# A nanobody against the proline-rich tail of a pyrophosphatase

Proline is the signature residue of this site, recurring all along the tail of an inorganic pyrophosphatase from Actinomycetes. Its ring offers a small nonpolar surface, and its backbone can accept hydrogen bonds but cannot donate them.

Target sequence: MGDFFALLDALARGNDLVVDRPRGRPHPRIPEAVYPLDYGHLLGTRGGDGAEVDVFVGSARGLGVVGVLLTTDLAKGDVETKVLLDCTADEIAAARAFCADVLRIGGELVPRPPPSPASSPSPPPSGTR

Starting nanobody (VHH) sequence: EVQLVESGGGLVQPGRSLTLSCAASGFTGDALWEGWYRQAPGKQRELVAAISVVETYYADSVKGRFTISRDNAKNSIYLQMNSLRPEDTALYYCARAYYDSGGDLIEVWGQGTQVTVSS

In silico complex, binder last:
């Protein structure tokens, strides 16, 4: 049925994406913190802090949501979920390192799991014998 | 459109090895997941091994014995099965999950290749 990642993918596909921090853009308060890939948010959505859902956007167009990063910002006192959309393996690693080592807000990766057995319990479609 | 064809199954003795291959035909974009499932008679289908941009997955019963790999140039995945046991006897299927242009999640399955491990 609708699992967390399938619903999150549908949310991303159903809402406009705004890139606030293009790749190469310095963080507004930490000039040395340069975004390693596009970062933005989904318009009309609401995350845990009441703001719109944040998204790292990769170069593998059409791949979908591949996971999330969980972050804890001690200065702001919040915990967030950052969506990994269309990210390659290298882009996921870059986003994690940016969150963990540059911004120092963690960056625990929760990968999208493989489909469960019987996610489609029907046998493969059969034509004629 | 996208079709998956498994090969490499057969009858082998316990302790031996087999390599399963799965070739995809037709135009395919990047796959969210690709993997191997198996179904023994009277049992439910189970996920054996899977590969994505994020990770590889192995069922506990095959860790250390089976290895999944992908050859992008051949648009193929493989399952190297070492130290085979009678309980590995099953029909093995490859599968691929991806989003089509309409945003629907599509799952494609092969017809299966039989692996039989017996003395």
């Amino acid at each position: 049925m609708g699992d967390f990642f399938a619903l999150l993918d549908a949310l991303a596909r159903g809402n406009d994406l705004v890139v606030d921090r293009p790749r190469g853009r310095p963080h507004p308060r930490i000039p040395e913190a340069v975004y390693p890939l596009d970062y933005g948010h989904l318009l009309g959505t609401r995350g845990g802090d009441g703001a719109e859902v944040d998204v790292f956007v990769g170069s593998a167009r059409g791949l979908g949501v591949v996971g999330v990063l969980l972050t804890t910002d001690l200065a702001k006192g919040d915990v967030e979920t950052k969506v990994l959309l269309d990210c390659t393996a290298d882009e996921i690693a870059a986003a994690r390192a940016f969150c963990a080592d540059v911004l120092r807000i963690g960056g625990e990766l929760v990968p999208r799991p493989p489909p469960s057995p019987a996610s489609s319990p029907s046998p493969p479609p059969s034509g004629t014998r | 459109e996208v079709q998956l064809v498994e090969s490499g199954g057969g009858l082998v003795q316990p302790g031996r090895s087999l390599t399963l291959s799965c070739a995809a035909s037709g135009f395919t974009g990047d796959a969210l997941w690709e993997g191997w499932y198996r179904q023994a008679p009277g049992k439910q289908r189970e996920l054996v091994a899977a590969i994505s941009v994020v990770e590889t997955y192995y069922a506990d019963s095959v860790k250390g014995r089976f290895t999944i790999s992908r050859d992008n140039a051949k648009n193929s995945i493989y399952l190297q099965m070492n130290s085979l046991r009678p309980e590995d006897t099953a029909l093995y299927y490859c599968a691929r999950a991806y989003y089509d242009s309409g945003g629907d999640l599509i799952e494609v399955w092969g017809q299966g290749t039989q692996v039989t491990v017996s003395s």

All structures and binding outcomes here were computed, not measured. Numbering is sequential along each chain and follows no antibody scheme. Each step changed the binder and was compared with the reference, the best design up to that point.

## The tail and the neighbouring helix

Step 1 was W33V/Y57V. Binder W33, in CDR1, hydrogen-bonded to the backbone of target R112 and P113 and lay against P113 to P115, while binder Y57, in CDR2, touched target P114. This form was predicted to grip about as tightly, so the reference stayed. V33 still met target P114 and P115 but made no hydrogen bonds, and V57 had no steady partner. The contacts did not explain why these losses were tolerated.

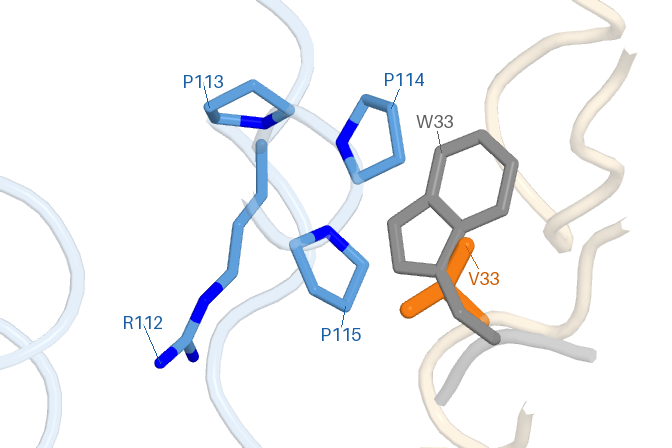
W33V beside target R112 to P115, with the old side chain gray, the new one orange and target residues blue. Each close-up shows one of several predicted models, with close polar atoms joined by dashes; only those that persist from model to model count as bonds in the text.

Step 2 made Y99N/D100N in CDR3. Binder Y99 hydrogen-bonded to target D9 and R112 and touched R13 and G64; binder D100 had no lasting contact. Predicted affinity turned out higher, and this became the reference. N99 bonded to target D9 and the L63 backbone, N100 stayed free, and the backbone of binder G103 bonded to target R13. The loop may have settled better, but neither change could be credited alone.

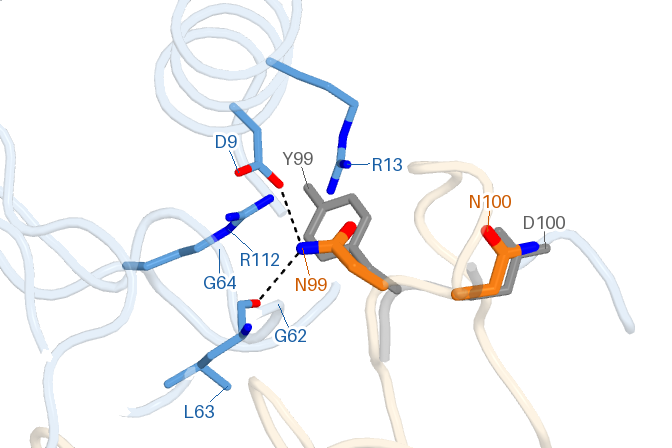
Y99N/D100N near target D9, R13, L63 and R112.

Step 3 tried W33A/L105W. Binder W33 lay along target R112 to P115, and binder L105 only grazed R112. The model suggested no real difference in affinity, and the pair was dropped. In a shifted pose, A33 touched only target P114, W105 leaned on target R112, and binder E107 bonded to target S119. New contacts may have offset the missing ring.

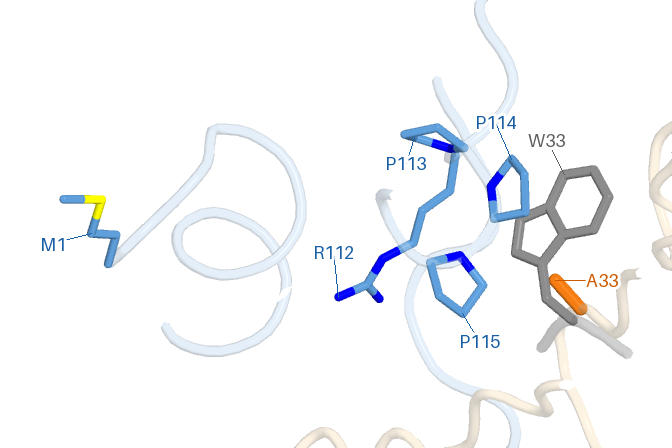
W33A beside target R112 to P115.

Step 4 introduced L32I/W33Y. Binder L32 touched target L63 and R112, next to W33 on the tail. With these in place, predicted binding was weaker than for the reference, which stood. I32 kept the same partners, and Y33 kept its packing but lacked the bond to the target P113 backbone. That loss was an incomplete explanation, since valine and alanine had also lacked it; isoleucine's different branching may have contributed.

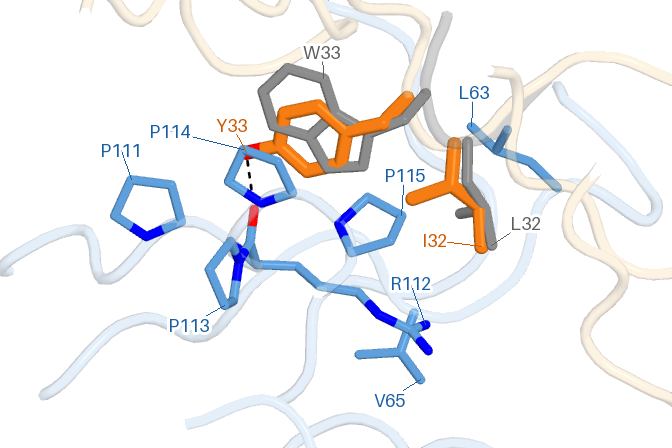
L32I/W33Y near target L63, V65 and P111 to P115.

## Between the L63 loop and the tail

Step 5 was L32N/N99R. Binder L32 rested on target L63 and R112, and binder N99 bonded to target D9 and the L63 backbone. The modelled grip loosened sharply, and the variant was discarded. N32 bonded to the backbone of target L63 and V65, while R99 formed a salt bridge with target D9 but sat close to R13. Repulsion between the arginines, or lost nonpolar contact at position 32, plausibly outweighed the new bonds.

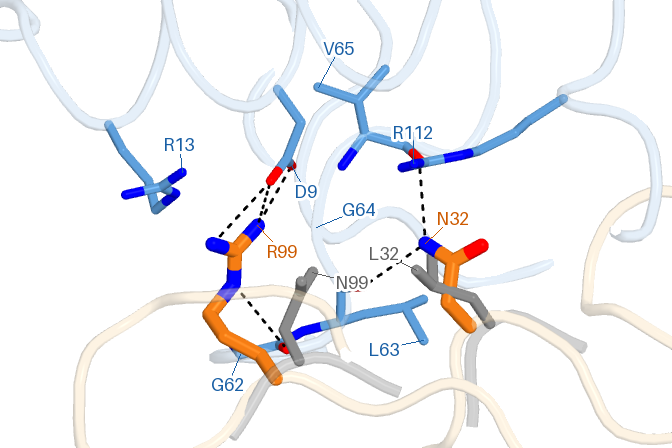
L32N/N99R near target D9, R13 and G62 to V65.

Step 6 made D30P/E107M. Binder D30 brushed target A60 and L63, and binder E107 lay against target P115. This form was predicted to grip more tightly and became the reference. P30 nestled against target G62 and L63, and M107 stayed on P115. Removing charges beside nonpolar surfaces may have helped, though the changes were not separated.

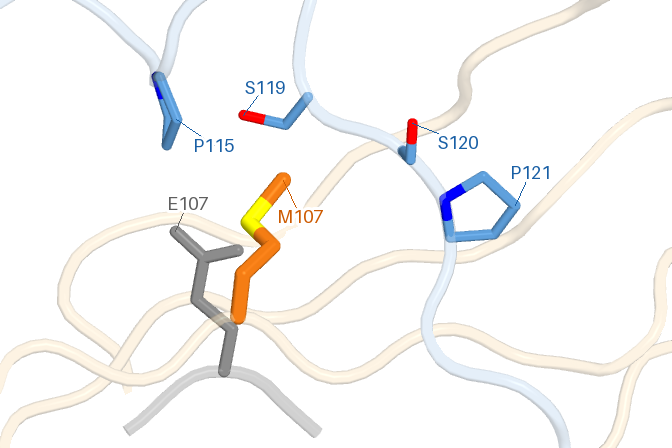
E107M beside target P115 and S119 to P121.

Step 7 tried W33M/V53M. Binder W33 held the target's R112 to P115 stretch, and binder V53 touched target L63 and V66. Computed affinity turned out far lower, so the reference remained. The binder could not be placed reliably, leaving no contacts to interpret. Because other replacements of W33 had been tolerated, V53M was a suspect, though an unproven one.

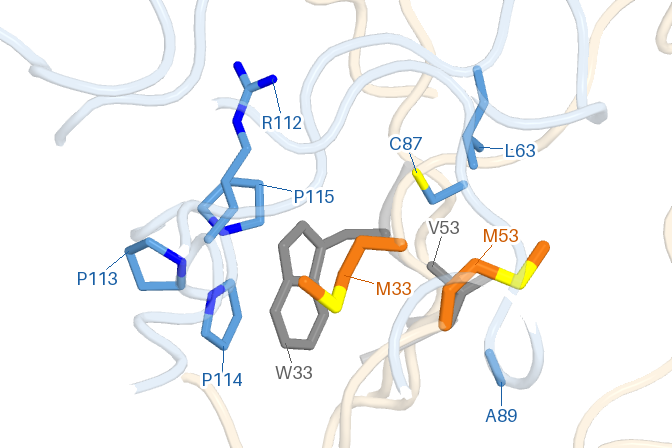
W33M/V53M near target L63, C87, A89 and R112 to P115.

Step 8, N99Y/M107E, restored two starting residues. Binder N99 bonded to target D9 and the L63 backbone and touched R13; binder M107 met target P115. The prediction pointed to no real difference, and N99 and M107 stayed. Y99 regained its original contacts, while E107 only skimmed target P115 and P121. The earlier gains may therefore have owed something to N100 and P30, or these reversions may have offset each other.

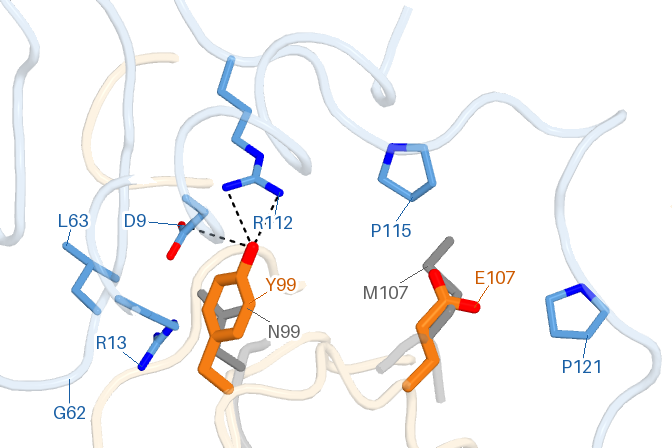
N99Y/M107E near target D9, R13, R112, P115 and P121.

## CDR3 and the surfaces around it

Step 9 introduced I106Y, where binder I106 had no steady target contact. With it in place, predicted binding was about the same as for the reference, and it was not kept. Y106 likewise found no lasting partner. The pose shifted, with binder N99 bonding to target R112 instead of D9, among other exchanges that apparently balanced out.

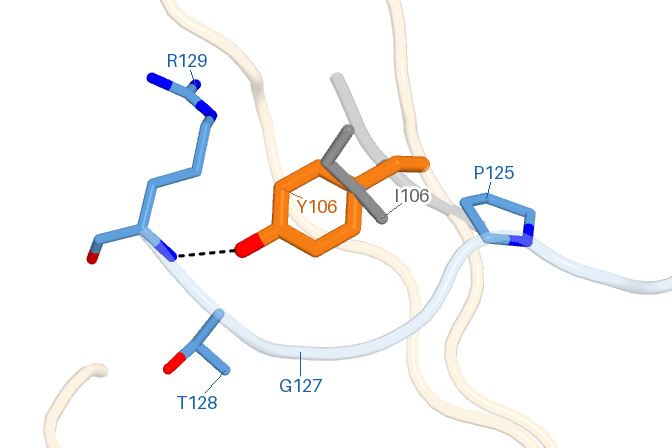
I106Y with target P125 and G127 to R129.

Step 10 was A97L/G103Y. Binder A97 touched target P115, and binder G103 grazed target R13. The modelled grip tightened, and both changes were carried forward. L97 stayed on P115. Y103 lay against target R13, G62, G64 and D86, bonding to D86, to the G62 backbone and, through its own backbone, to R13. Filling this space with a ring that could hydrogen-bond probably helped, although L97 may have shared the credit.

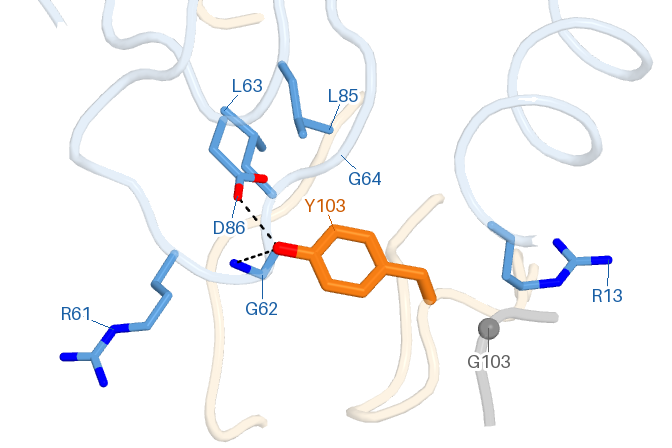
G103Y near target R13, R61 to G64, L85 and D86.

Step 11 tried I106Y on this reference, where binder I106 still lacked a steady partner. This form was predicted to grip more tightly and was adopted. Y106 lay along target P123 to P125, binder L105 reached target P121, and binder M107 formed a backbone-to-backbone hydrogen bond with target S122. Aromatic faces suit proline rings, and the preceding changes had perhaps positioned CDR3 to exploit that.

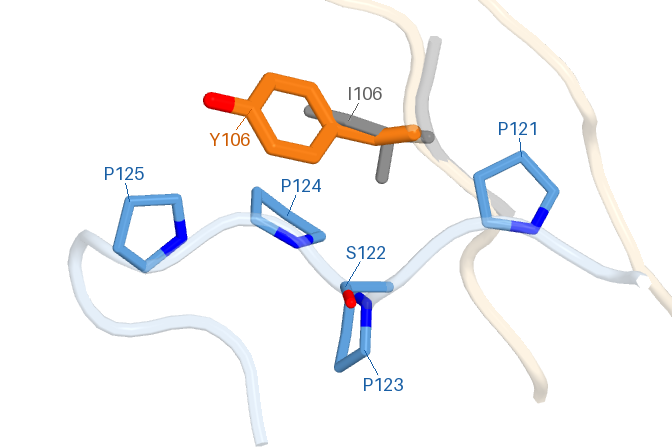
I106Y beside target P121 to P125.

## CDR2 beside target P114

Step 12 made Y57A, removing the binder ring that rested on target P114. Predicted affinity turned out essentially unchanged, and Y57 stayed. A57 hardly reached P114, suggesting that this contact added little, perhaps because binder W33 and L47 also covered that proline.

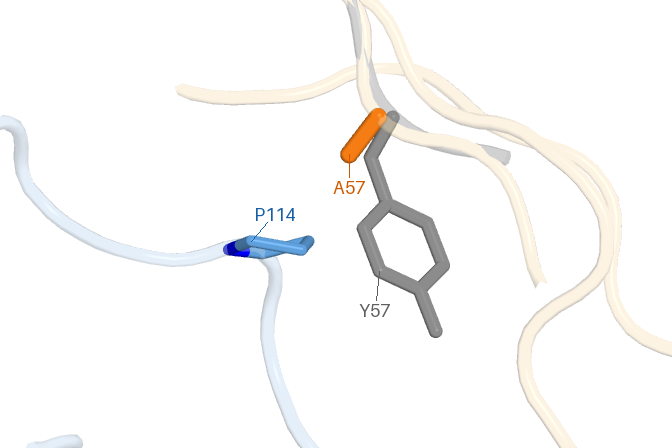
Y57A beside target P114.

Step 13, Y57F, removed only the hydroxyl from the same binder ring on target P114. The model again indicated no real difference, and the reference held. F57 kept the contact, consistent with an undemanding position.

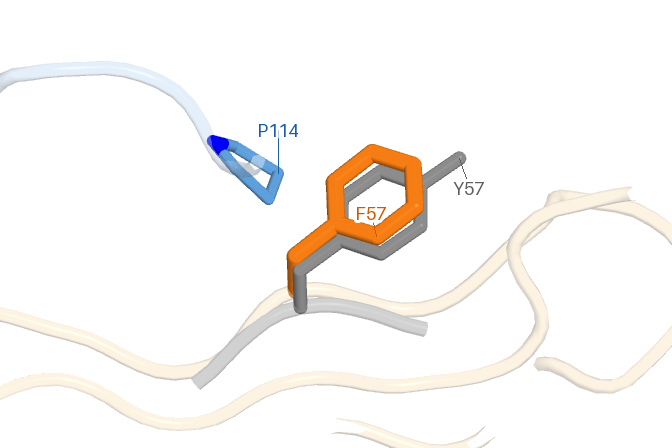
Y57F beside target P114.

## CDR3 along the tail and the D86 patch

Step 14 was P30T/L97Y. Binder P30 touched target L63, and binder L97 met target P115 and P121. With these in place, predicted binding was weaker, and the reference was kept. T30 still touched L63, but Y97 lost P121, and binder M107 lost its backbone bond to target S122. Tyrosine's bulk may have displaced the tail, though losing proline's rigidity could also have mattered.

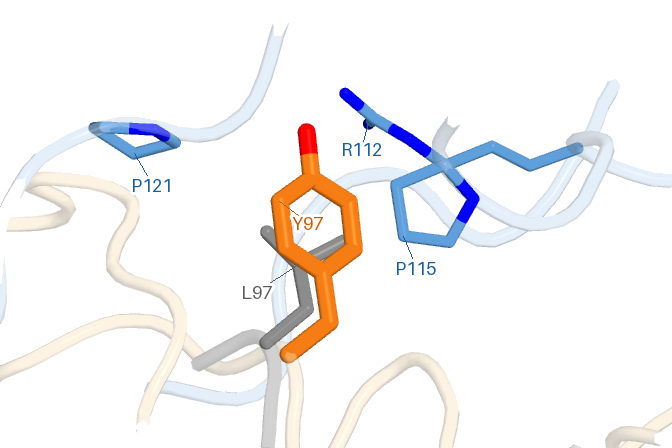
L97Y near target R112, P115 and P121.

Step 15 tried Y103N. Binder Y103 hydrogen-bonded to target R13, G62 and D86 and touched G64. The modelled grip loosened greatly, so Y103 stayed. N103 merely brushed R13. Binder D104 also lost its salt bridge to target R13, and contacts with target S122 and P125 disappeared. This isolated change suggested that the tyrosine both filled its own site and braced the rest of CDR3.

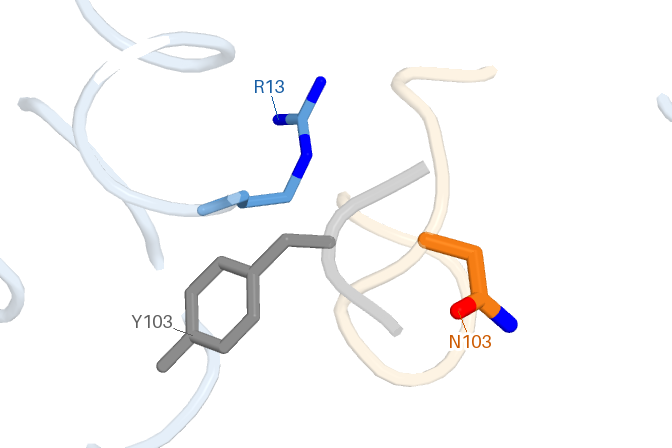
Y103N beside target R13, with the old binder laid onto the new pose.

Step 16 made L97Y/Y106E. Binder L97 touched target P115 and P121, and binder Y106 covered target P123 to P125. This form was predicted to grip far less tightly and was rejected. Y97 again met only P115, and E106 had no steady partner. A carboxylate was probably a poor match for those prolines, though Y97 may have added to the loss.

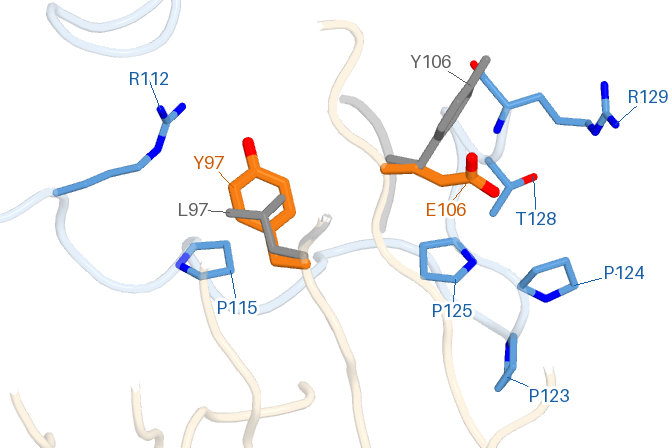
L97Y/Y106E near target R112, P115 and P123 to P125.

## The whole interface

The best design came from step 11. It carried D30P/A97L/Y99N/D100N/G103Y/I106Y/E107M and was predicted to bind far better than the start.

Final sequence: EVQLVESGGGLVQPGRSLTLSCAASGFTGPALWEGWYRQAPGKQRELVAAISVVETYYADSVKGRFTISRDNAKNSIYLQMNSLRPEDTALYYCARLYNNSGYDLYMVWGQGTQVTVSS

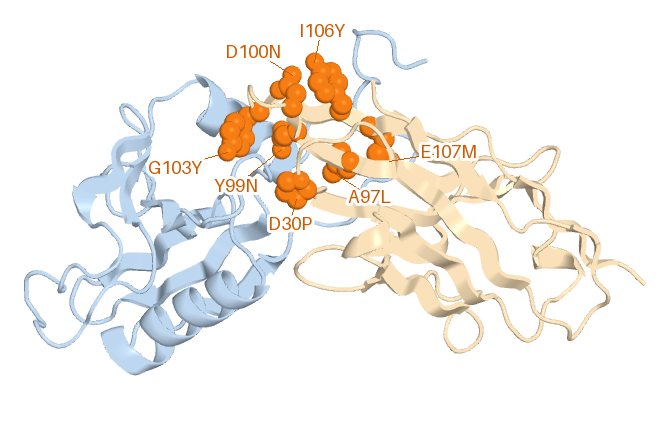
The final complex, with the target pale blue, the binder pale orange and side chains that differ from the start as orange spheres.

The predictions favored a binder that followed the proline-rich tail while anchoring beside it. The clearest preferences were tyrosine at binder position 103, against target G62, G64 and D86, and tyrosine at 106, on target P123 to P125 once L97 and Y103 were present. Paired changes gave less direct support to nonpolar binder residues P30, L32 and V53 around target L63, and to binder L97 at target P115 and P121. Binder W33 made broad contact but was replaceable in some pairings, and position 57 tolerated both alanine and phenylalanine.

The predictions disfavored asparagine at 103. With the caution that each came in a pair, they also argued against glutamate at 106, tyrosine at 97, methionine at 53, isoleucine or asparagine at 32, and arginine at 99 beside target R13.